Student: What is the target, and where does the binder sit?

Tutor: It is a DUF1540 domain-containing protein from Butyrivibrio, possibly just one domain of it. The site is made of loops, and the binder is a helical miniprotein of 79 residues. All structures and outcomes here are computed, so they are plausible but untested.

Student: Here are the sequences.

Target: MTELGCKVKNCLHHSTDNLCCRDTIKVDGCNAKDCCSTCCASYEKTGRVKTENKTMEGHVSLDICCEATNCKYNENNNCIAKHINVKPSKNKDFGSTECASFELR

Starting binder: PPVSEAEIRRAAESPADRRALLLRIAALAERLEETADPRYQRHFDRIRHALHRAAHSDDEERILREIREIRALLREILQ

Predicted complex (target, then binder):
């Protein structure tokens, strides 16, 4: 299990403590060579939908499935880092989020 | 139809055609999301993730699958 800090405030699963309300997330980026080519595949945009998921508390740690096999923290499509950060993406190539803790192996 | 099969096949084979198609889809999806019935919110989330996967994959078969999923989702939204 990995501790997750998430700064994606417009995600349905984001808690006020920058935690995630999901038990497991998936990070995409099978050919990523930097953090900008990764993304959280569990991201769901809020705003125009009134769907609420606020009965769930944020998790200090969770399971992170990760397709970014070029990351040094990826072991068998799982994240083995002690702590990672997910943030809004500055990459304009179809990503809304990115794993800021990605490190090329 | 918003995306033809011929366009999809060209996108799988050509990075330039792929980027052009994905940008067009992203722009269309963004405009649709502004006024869409809330029941389609997850369709737009799925389109966003499929766009990212298609843009960052080098596997032609995966790219075809992702863009065909986008087409199916768009067809449901546009009924």
């Amino acid at each position: 299990m990995t501790e997750l800090g998430c700064k994606v405030k417009n995600c349905l699963h984001h808690s006020t403590d920058n935690l995630c309300c999901r038990d497991t997330i998936k990070v995409d980026g099978c050919n990523a060579k930097d953090c900008c080519s990764t993304c959280c595949a569990s991201y769901e945009k809020t705003g125009r939908v009134k769907t609420e998921n606020k009965t769930m508390e944020g998790h200090v740690s969770l399971d992170i499935c990760c397709e970014a096999t070029n990351c040094k923290y990826n072991e068998n499509n799982n994240c083995i880092a002690k702590h990672i950060n997910v943030k809004p993406s500055k990459n304009k190539d179809f990503g809304s989020t990115e794993c800021a803790s990605f490190e090329l192996r | 139809p918003p995306v033809s099969e011929a366009e999809i096949r060209r996108a799988a084979e050509s990075p330039a055609d792929r980027r052009a198609l994905l940008l067009r889809i992203a722009a269309l999806a963004e405009r649709l999301e502004e006024t869409a019935d809330p029941r389609y919110q997850r369709h737009f989330d799925r389109i966003r993730h499929a766009l990212h996967r298609a843009a960052h994959s080098d596997d032609e078969e995966r790219i075809l699958r992702e863009i065909r999923e986008i087409r199916a989702l768009l067809r449901e939204i546009l009924q």

The first candidate is Arg19Ser. In the binder's second helix, Arg19 forms a salt bridge with target Asp93. What happens?

Tutor: The model makes binding far less likely and cannot place the binder reliably. Serine is short and uncharged, so losing the bridge probably removes an anchor.

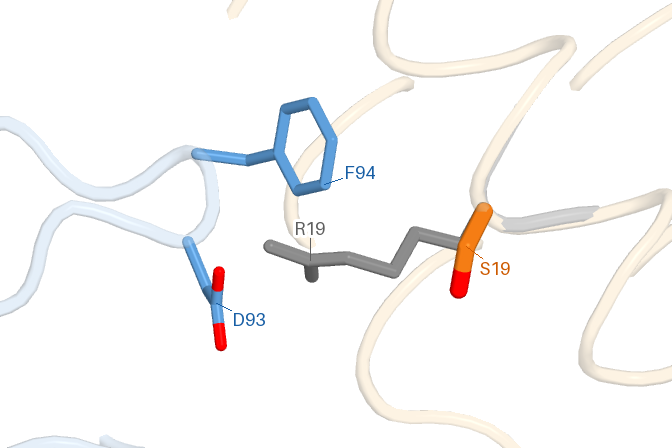
Arg19Ser laid onto the earlier pose near target Asp93 and Phe94, with the old side chain gray, the new one orange and target residues blue. Each close-up shows one of several predicted models, with close polar atoms joined by dashes; the text follows the consensus of the predictions, so the two can differ.

Student: What about Asp45Asn, in the third helix? Asp45 lies against the target's similarly charged Glu44 and hydrogen-bonds to the backbone of target Lys45.

Tutor: This one is more likely to bind, by the model, and becomes the best design so far. Asn45 keeps the hydrogen bond and packs against both residues, while binder Gln41 gains contacts with target Lys45 and Thr46. The amide presumably relieves repulsion while preserving the shape.

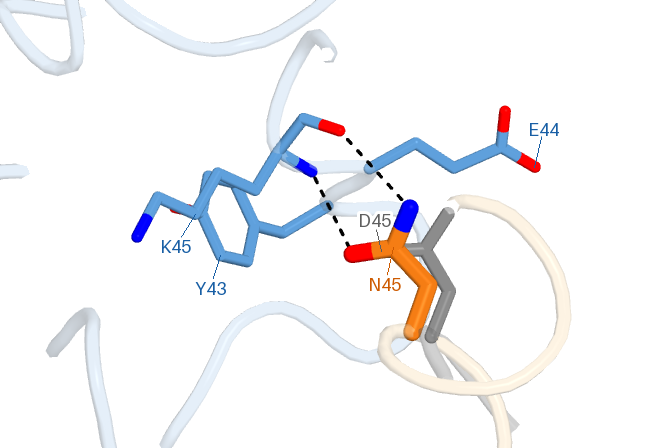
Asp45Asn beside target Tyr43, Glu44 and Lys45.

Student: Suppose we add Ala55Ser, where the third helix rests on target Phe94.

Tutor: Predicted binding becomes less likely, so Ala55 stays. Serine still touches Phe94 and adds a hydrogen bond to the backbone of target Asp93, which may not repay the cost of putting a hydroxyl against a hydrophobic ring.

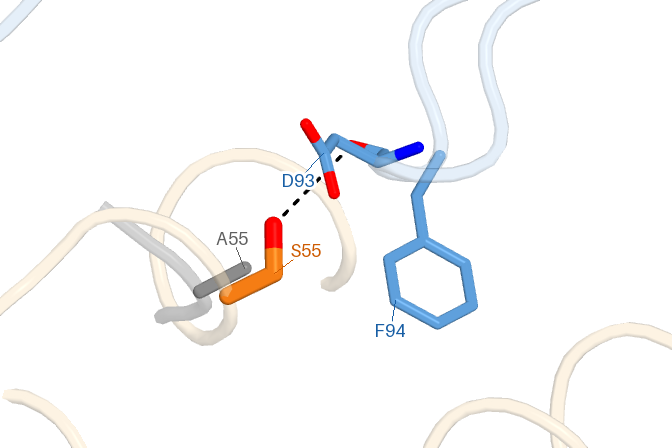
Ala55Ser beside target Asp93 and Phe94.

Student: And His49Tyr? His49, in the same helix, packs against target Ala41 and Tyr43 and hydrogen-bonds to their backbones.

Tutor: It is far less likely to bind, by the model, with no dependable pose. Tyrosine is longer and lacks the ring nitrogens, so it probably cannot reproduce those bonds.

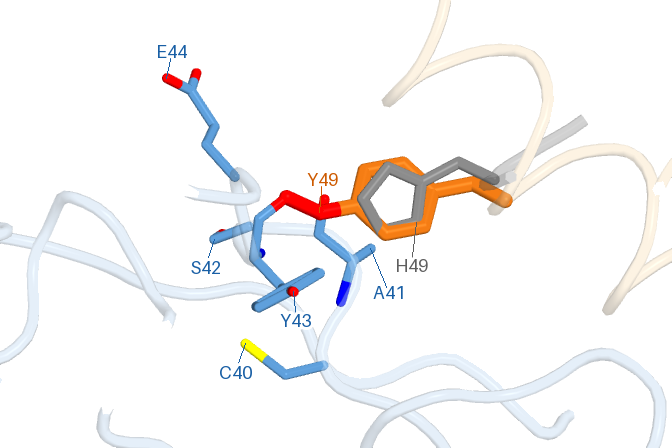
His49Tyr beside the target stretch from Cys40 to Glu44.

Student: How does His52Phe + Ala55Ser fare? In the third helix, His52 touches target Cys39 and Phe94, and Ala55 touches Phe94.

Tutor: The pair is far more likely to bind, by the model, and both mutations enter the best design so far. Phe52 spreads across target Asp28, Ser37, Thr38, Cys39 and Gly95, while Ser55 stays against Phe94. Since Ala55Ser alone is unfavorable, the gain probably comes from the nonpolar ring filling the space between these loops.

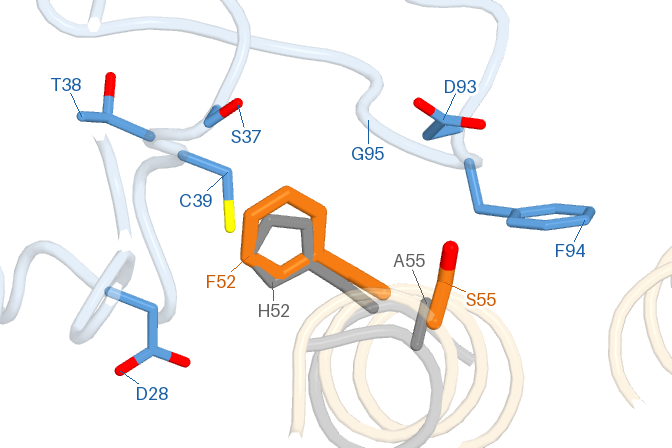
His52Phe + Ala55Ser among target Asp28, Ser37, Thr38, Cys39, Phe94 and Gly95.

Student: Next is Gln41Trp + Asn45Phe. Both third-helix amides hydrogen-bond to the backbone of target Lys45. Gln41 also touches target Thr46 and Gly47, and Asn45 touches Glu44.

Tutor: The predicted chance of binding falls sharply. Trp41 makes no lasting contact, and Phe45 lies against target Glu44 and Lys45 without the hydrogen bond. Exposed backbone seems to suit amides better than bulky rings, though the two effects cannot be separated.

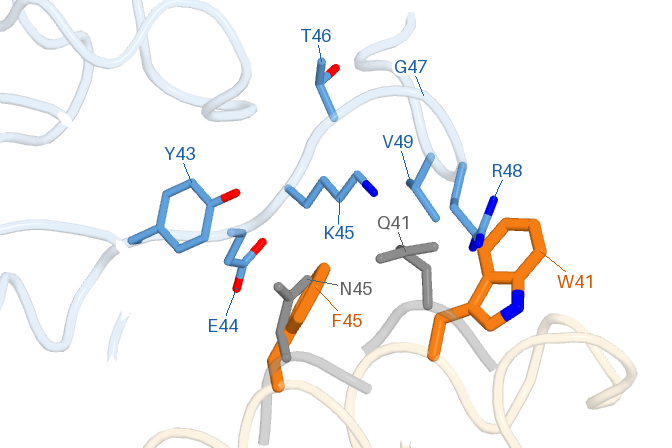
Gln41Trp + Asn45Phe along the target loop from Tyr43 to Val49.

Student: What of Glu34Asp + Phe52Thr? Glu34, in the second helix, makes a backbone hydrogen bond with target Arg48, and Phe52 covers the patch around target Cys39.

Tutor: Binding is much less likely in the model, and the binder shifts. Asp34 forms a salt bridge with target Lys45, while Thr52 only grazes target Ser89, Asn91, Phe94 and Ser96. Losing the large ring plausibly unseats the helix, though Asp34 may contribute.

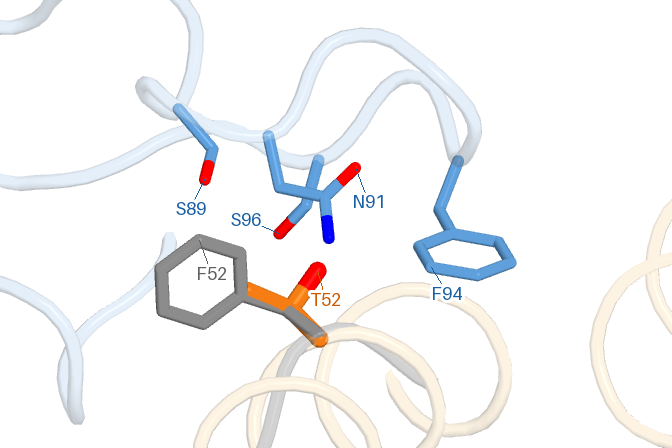
Phe52Thr, with the old binder laid onto the new pose, near target Ser89, Asn91, Phe94 and Ser96.

Student: And Glu34Leu + Ala36Glu? Like Glu34, Ala36 in the following loop makes a backbone hydrogen bond with target Arg48.

Tutor: The model finds it about as likely to bind, so neither mutation is kept. Both bonds persist, presumably because main-chain bonding depends little on the side chain.

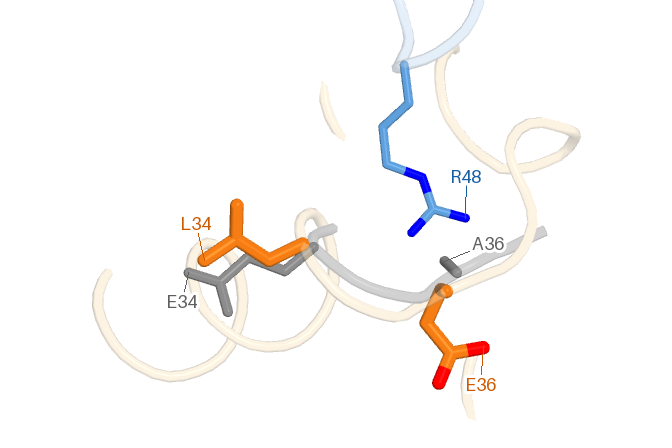
Glu34Leu + Ala36Glu near target Arg48.

Student: What does His56Trp do? His56, in the third helix, touches target Ser37 and Asp93 and makes a backbone hydrogen bond with target Asn31.

Tutor: It lowers the predicted likelihood of binding. Trp56 keeps the Asn31 and Ser37 contacts but loses Asp93. Binder Ala26 and Leu51 also leave target Phe94, and Phe52 leaves target Gly95, suggesting that the larger ring disturbs nearby packing.

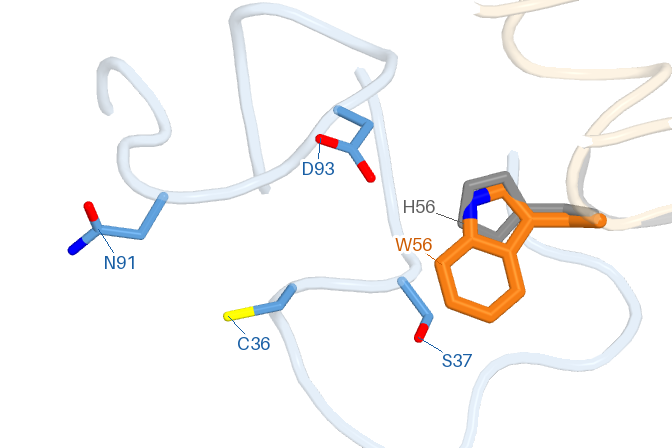
His56Trp near target Cys36, Ser37, Asn91 and Asp93.

Student: Ala26, in the second helix, touches target Phe94. How about Ala26Val?

Tutor: By the model, the odds of binding hardly move, and Ala26 stays. Valine touches Phe94 but binder Leu51 no longer does, perhaps trading one contact for another.

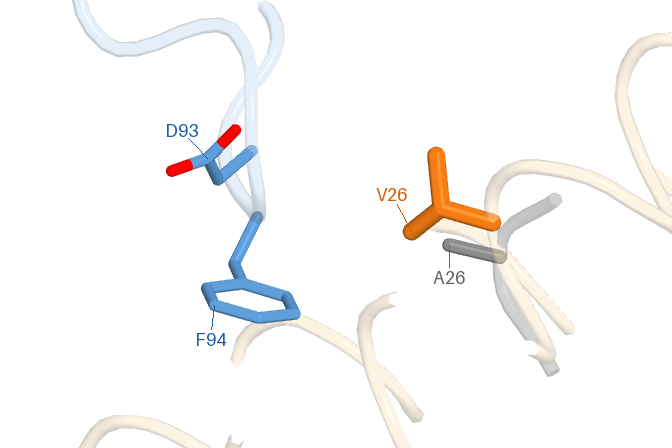
Ala26Val beside target Asp93 and Phe94.

Student: And Ala36Val, at the loop position whose backbone bonds to target Arg48?

Tutor: It is about equally likely to bind, by the model, and is not adopted. The bond survives, again suggesting that this side chain matters little.

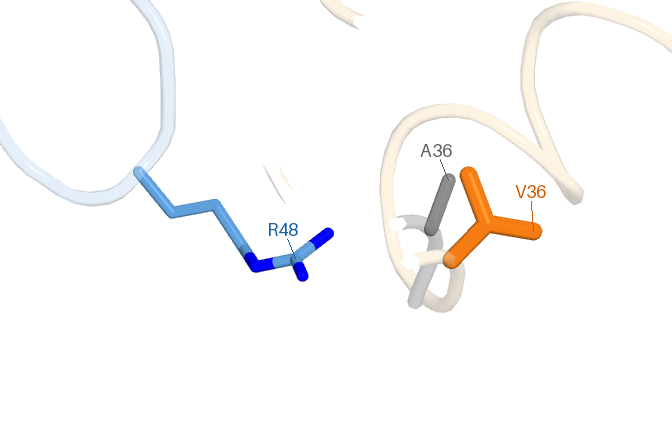
Ala36Val near target Arg48.

Student: Consider His43Tyr + Phe52His. His43, in the third helix, has no steady target contact, while Phe52 spans the patch around target Cys39.

Tutor: The model rates binding far less likely. Tyr43 makes no steady contact either, and His52 touches only Cys39. The reduced packing at 52 is the likelier cause.

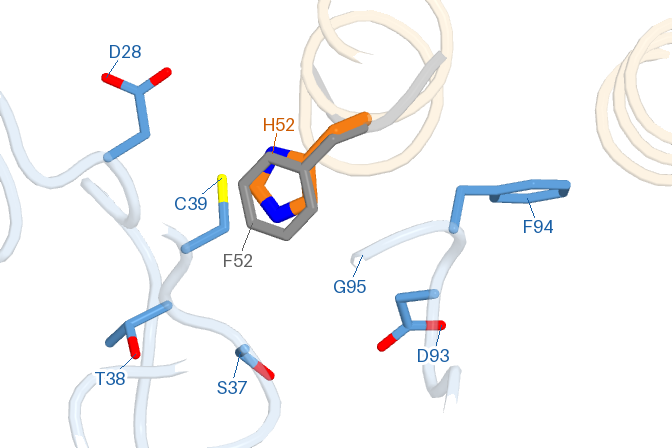
Phe52His near target Asp28, Ser37, Thr38, Cys39, Phe94 and Gly95.

Student: What about Asn45Asp + Phe52His? That restores the starting residues where Asn45 meets target Glu44 and Lys45 and Phe52 meets the Cys39 patch.

Tutor: It is much less likely to bind, by the model. His52 touches target Asp28, Thr38 and Cys39 and hydrogen-bonds to the Ser37 backbone, while Asp45 keeps its bond to target Lys45. New salt bridges elsewhere apparently cannot offset a more polar ring and an acid beside Glu44.

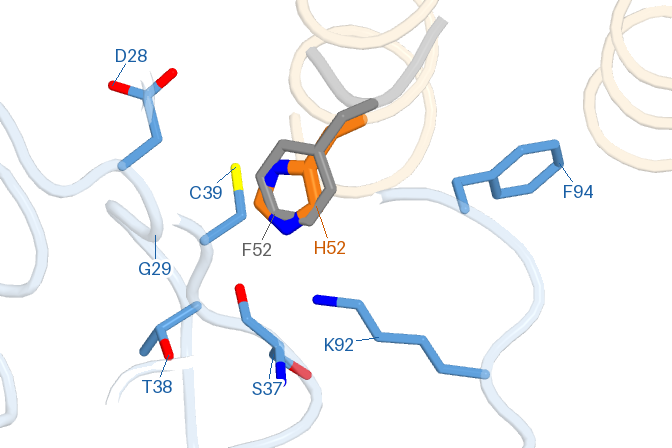
Phe52His near target Asp28, Gly29, Ser37, Thr38, Cys39 and Phe94.

Student: Glu33, in the second helix, only brushes target Lys45 and Arg48. What does Glu33Ile do?

Tutor: Binding becomes far less likely in the prediction. Ile33 grazes only Arg48, and binder Ala36 and Gln41 lose their hydrogen bonds to that target loop. The acid may help by complementing nearby positive charges, but its faint contacts do not explain so large a drop.

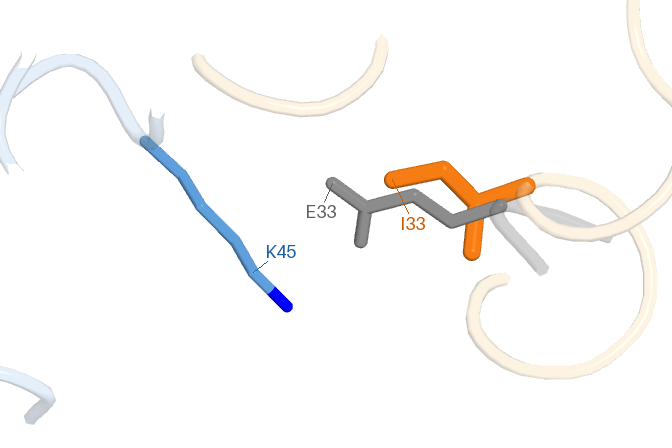
Glu33Ile near target Lys45.

Student: And Phe52Lys + His56Ser? Phe52 covers the target's Cys39 patch, and His56 contacts target Asn31, Ser37 and Asp93.

Tutor: This is far less likely to bind, by the model. Lys52 touches only target Cys39 and Phe94, and Ser56 has no lasting contact. A flexible charged chain and a short polar one probably cannot replace two rings.

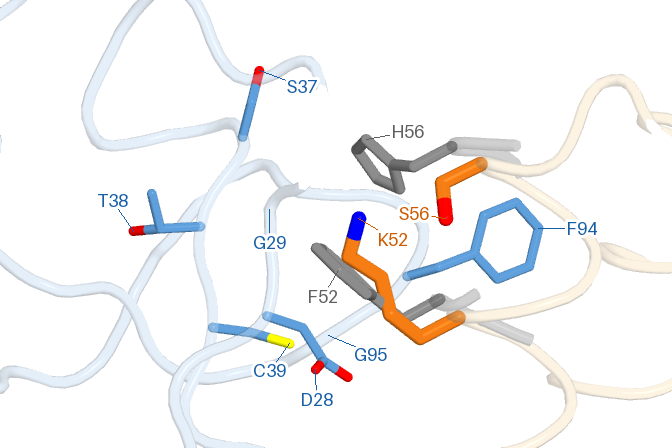
Phe52Lys + His56Ser near target Asp28, Ser37, Thr38, Cys39, Phe94 and Gly95.

Student: How about Pro38Ser + Asn45His? Pro38, in a binder loop, grazes target Val49, and Asn45 hydrogen-bonds to the backbone of target Lys45.

Tutor: The modelled chance of binding drops steeply. Ser38 has no steady contact. His45 packs against target Glu44 and Lys45 but lacks the hydrogen bond, and binder Gln41 loses its own. Those losses may be responsible, as may a looser loop without proline.

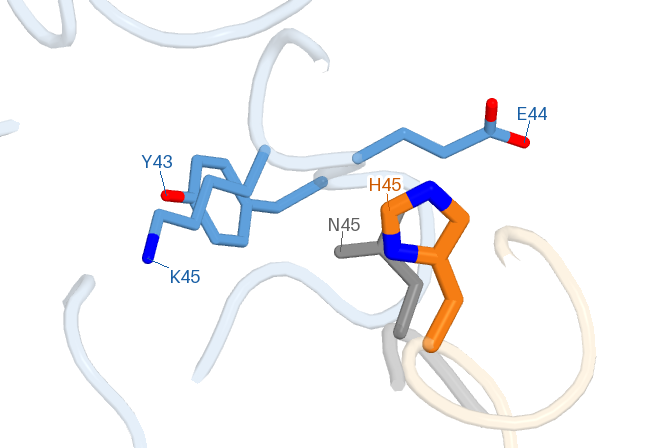
Asn45His beside target Tyr43, Glu44 and Lys45.

Student: What happens with Leu51Ala + Phe52His? These third-helix neighbors rest on target Phe94 and the Cys39 patch, respectively.

Tutor: The model finds binding far less likely and offers no trustworthy pose. Weakening adjacent hydrophobic contacts probably undermines the interface's core, although Leu51's share is unknown.

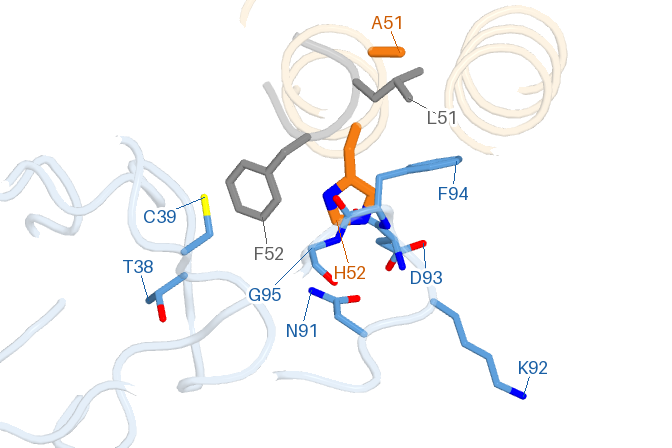
Leu51Ala + Phe52His laid onto the earlier pose near target Thr38, Cys39, Phe94 and Gly95.

Student: And Glu34Lys + Arg53Tyr? Glu34 has its backbone bond to target Arg48, and Arg53, in the third helix, just reaches target Asp28.

Tutor: It is less likely to bind, by the model. Lys34 keeps the backbone bond, and Tyr53 packs against Asp28 and hydrogen-bonds to it. However, binder Arg48 loses target Tyr43, and binder His56 loses its bond to target Asn31. Those losses, or a lysine near a positive loop, may outweigh the gain.

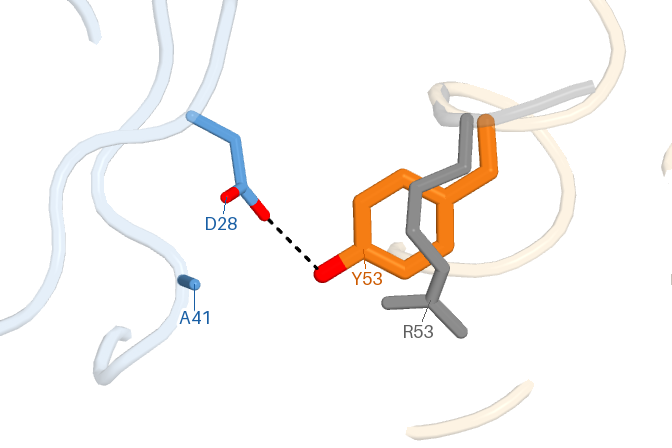
Arg53Tyr near target Asp28 and Ala41.

Student: Which design is best overall?

Tutor: The one with Asp45Asn + His52Phe + Ala55Ser. It has a confidently predicted interface and is far more likely to bind than the start, by the model.

Final binder: PPVSEAEIRRAAESPADRRALLLRIAALAERLEETADPRYQRHFNRIRHALFRASHSDDEERILREIREIRALLREILQ

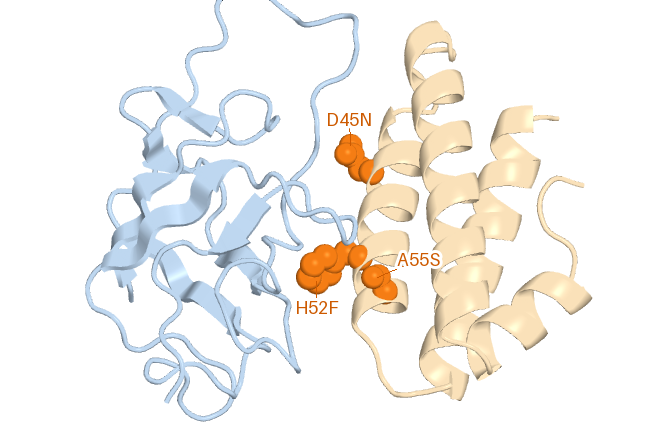
The final complex, with the target pale blue, the binder pale orange and side chains that differ from the start as orange spheres.

Student: So what does this target want from a binder?

Tutor: The predictions favor phenylalanine at binder position 52, over target Ser37 to Cys39, with binder Leu22, Leu23, Ala26 and Leu51 surrounding target Phe94. Ser55 sits there too, but shows no benefit of its own.

Around that core, they favor Arg19 pairing with target Asp93, His49 bonding to the backbone of target Ala41 and Tyr43, and His56 beside target Ser37. The target's Lys45 backbone appears to suit neutral amides at binder positions 41 and 45. Glu33 seems worth keeping, while 34 and 36 bond through the backbone and tolerate some substitutions.

They argue against an acid facing target Glu44, small or polar residues at 52, and bulkier rings at 49 or 56. An added hydrogen bond does not by itself make predicted binding more likely.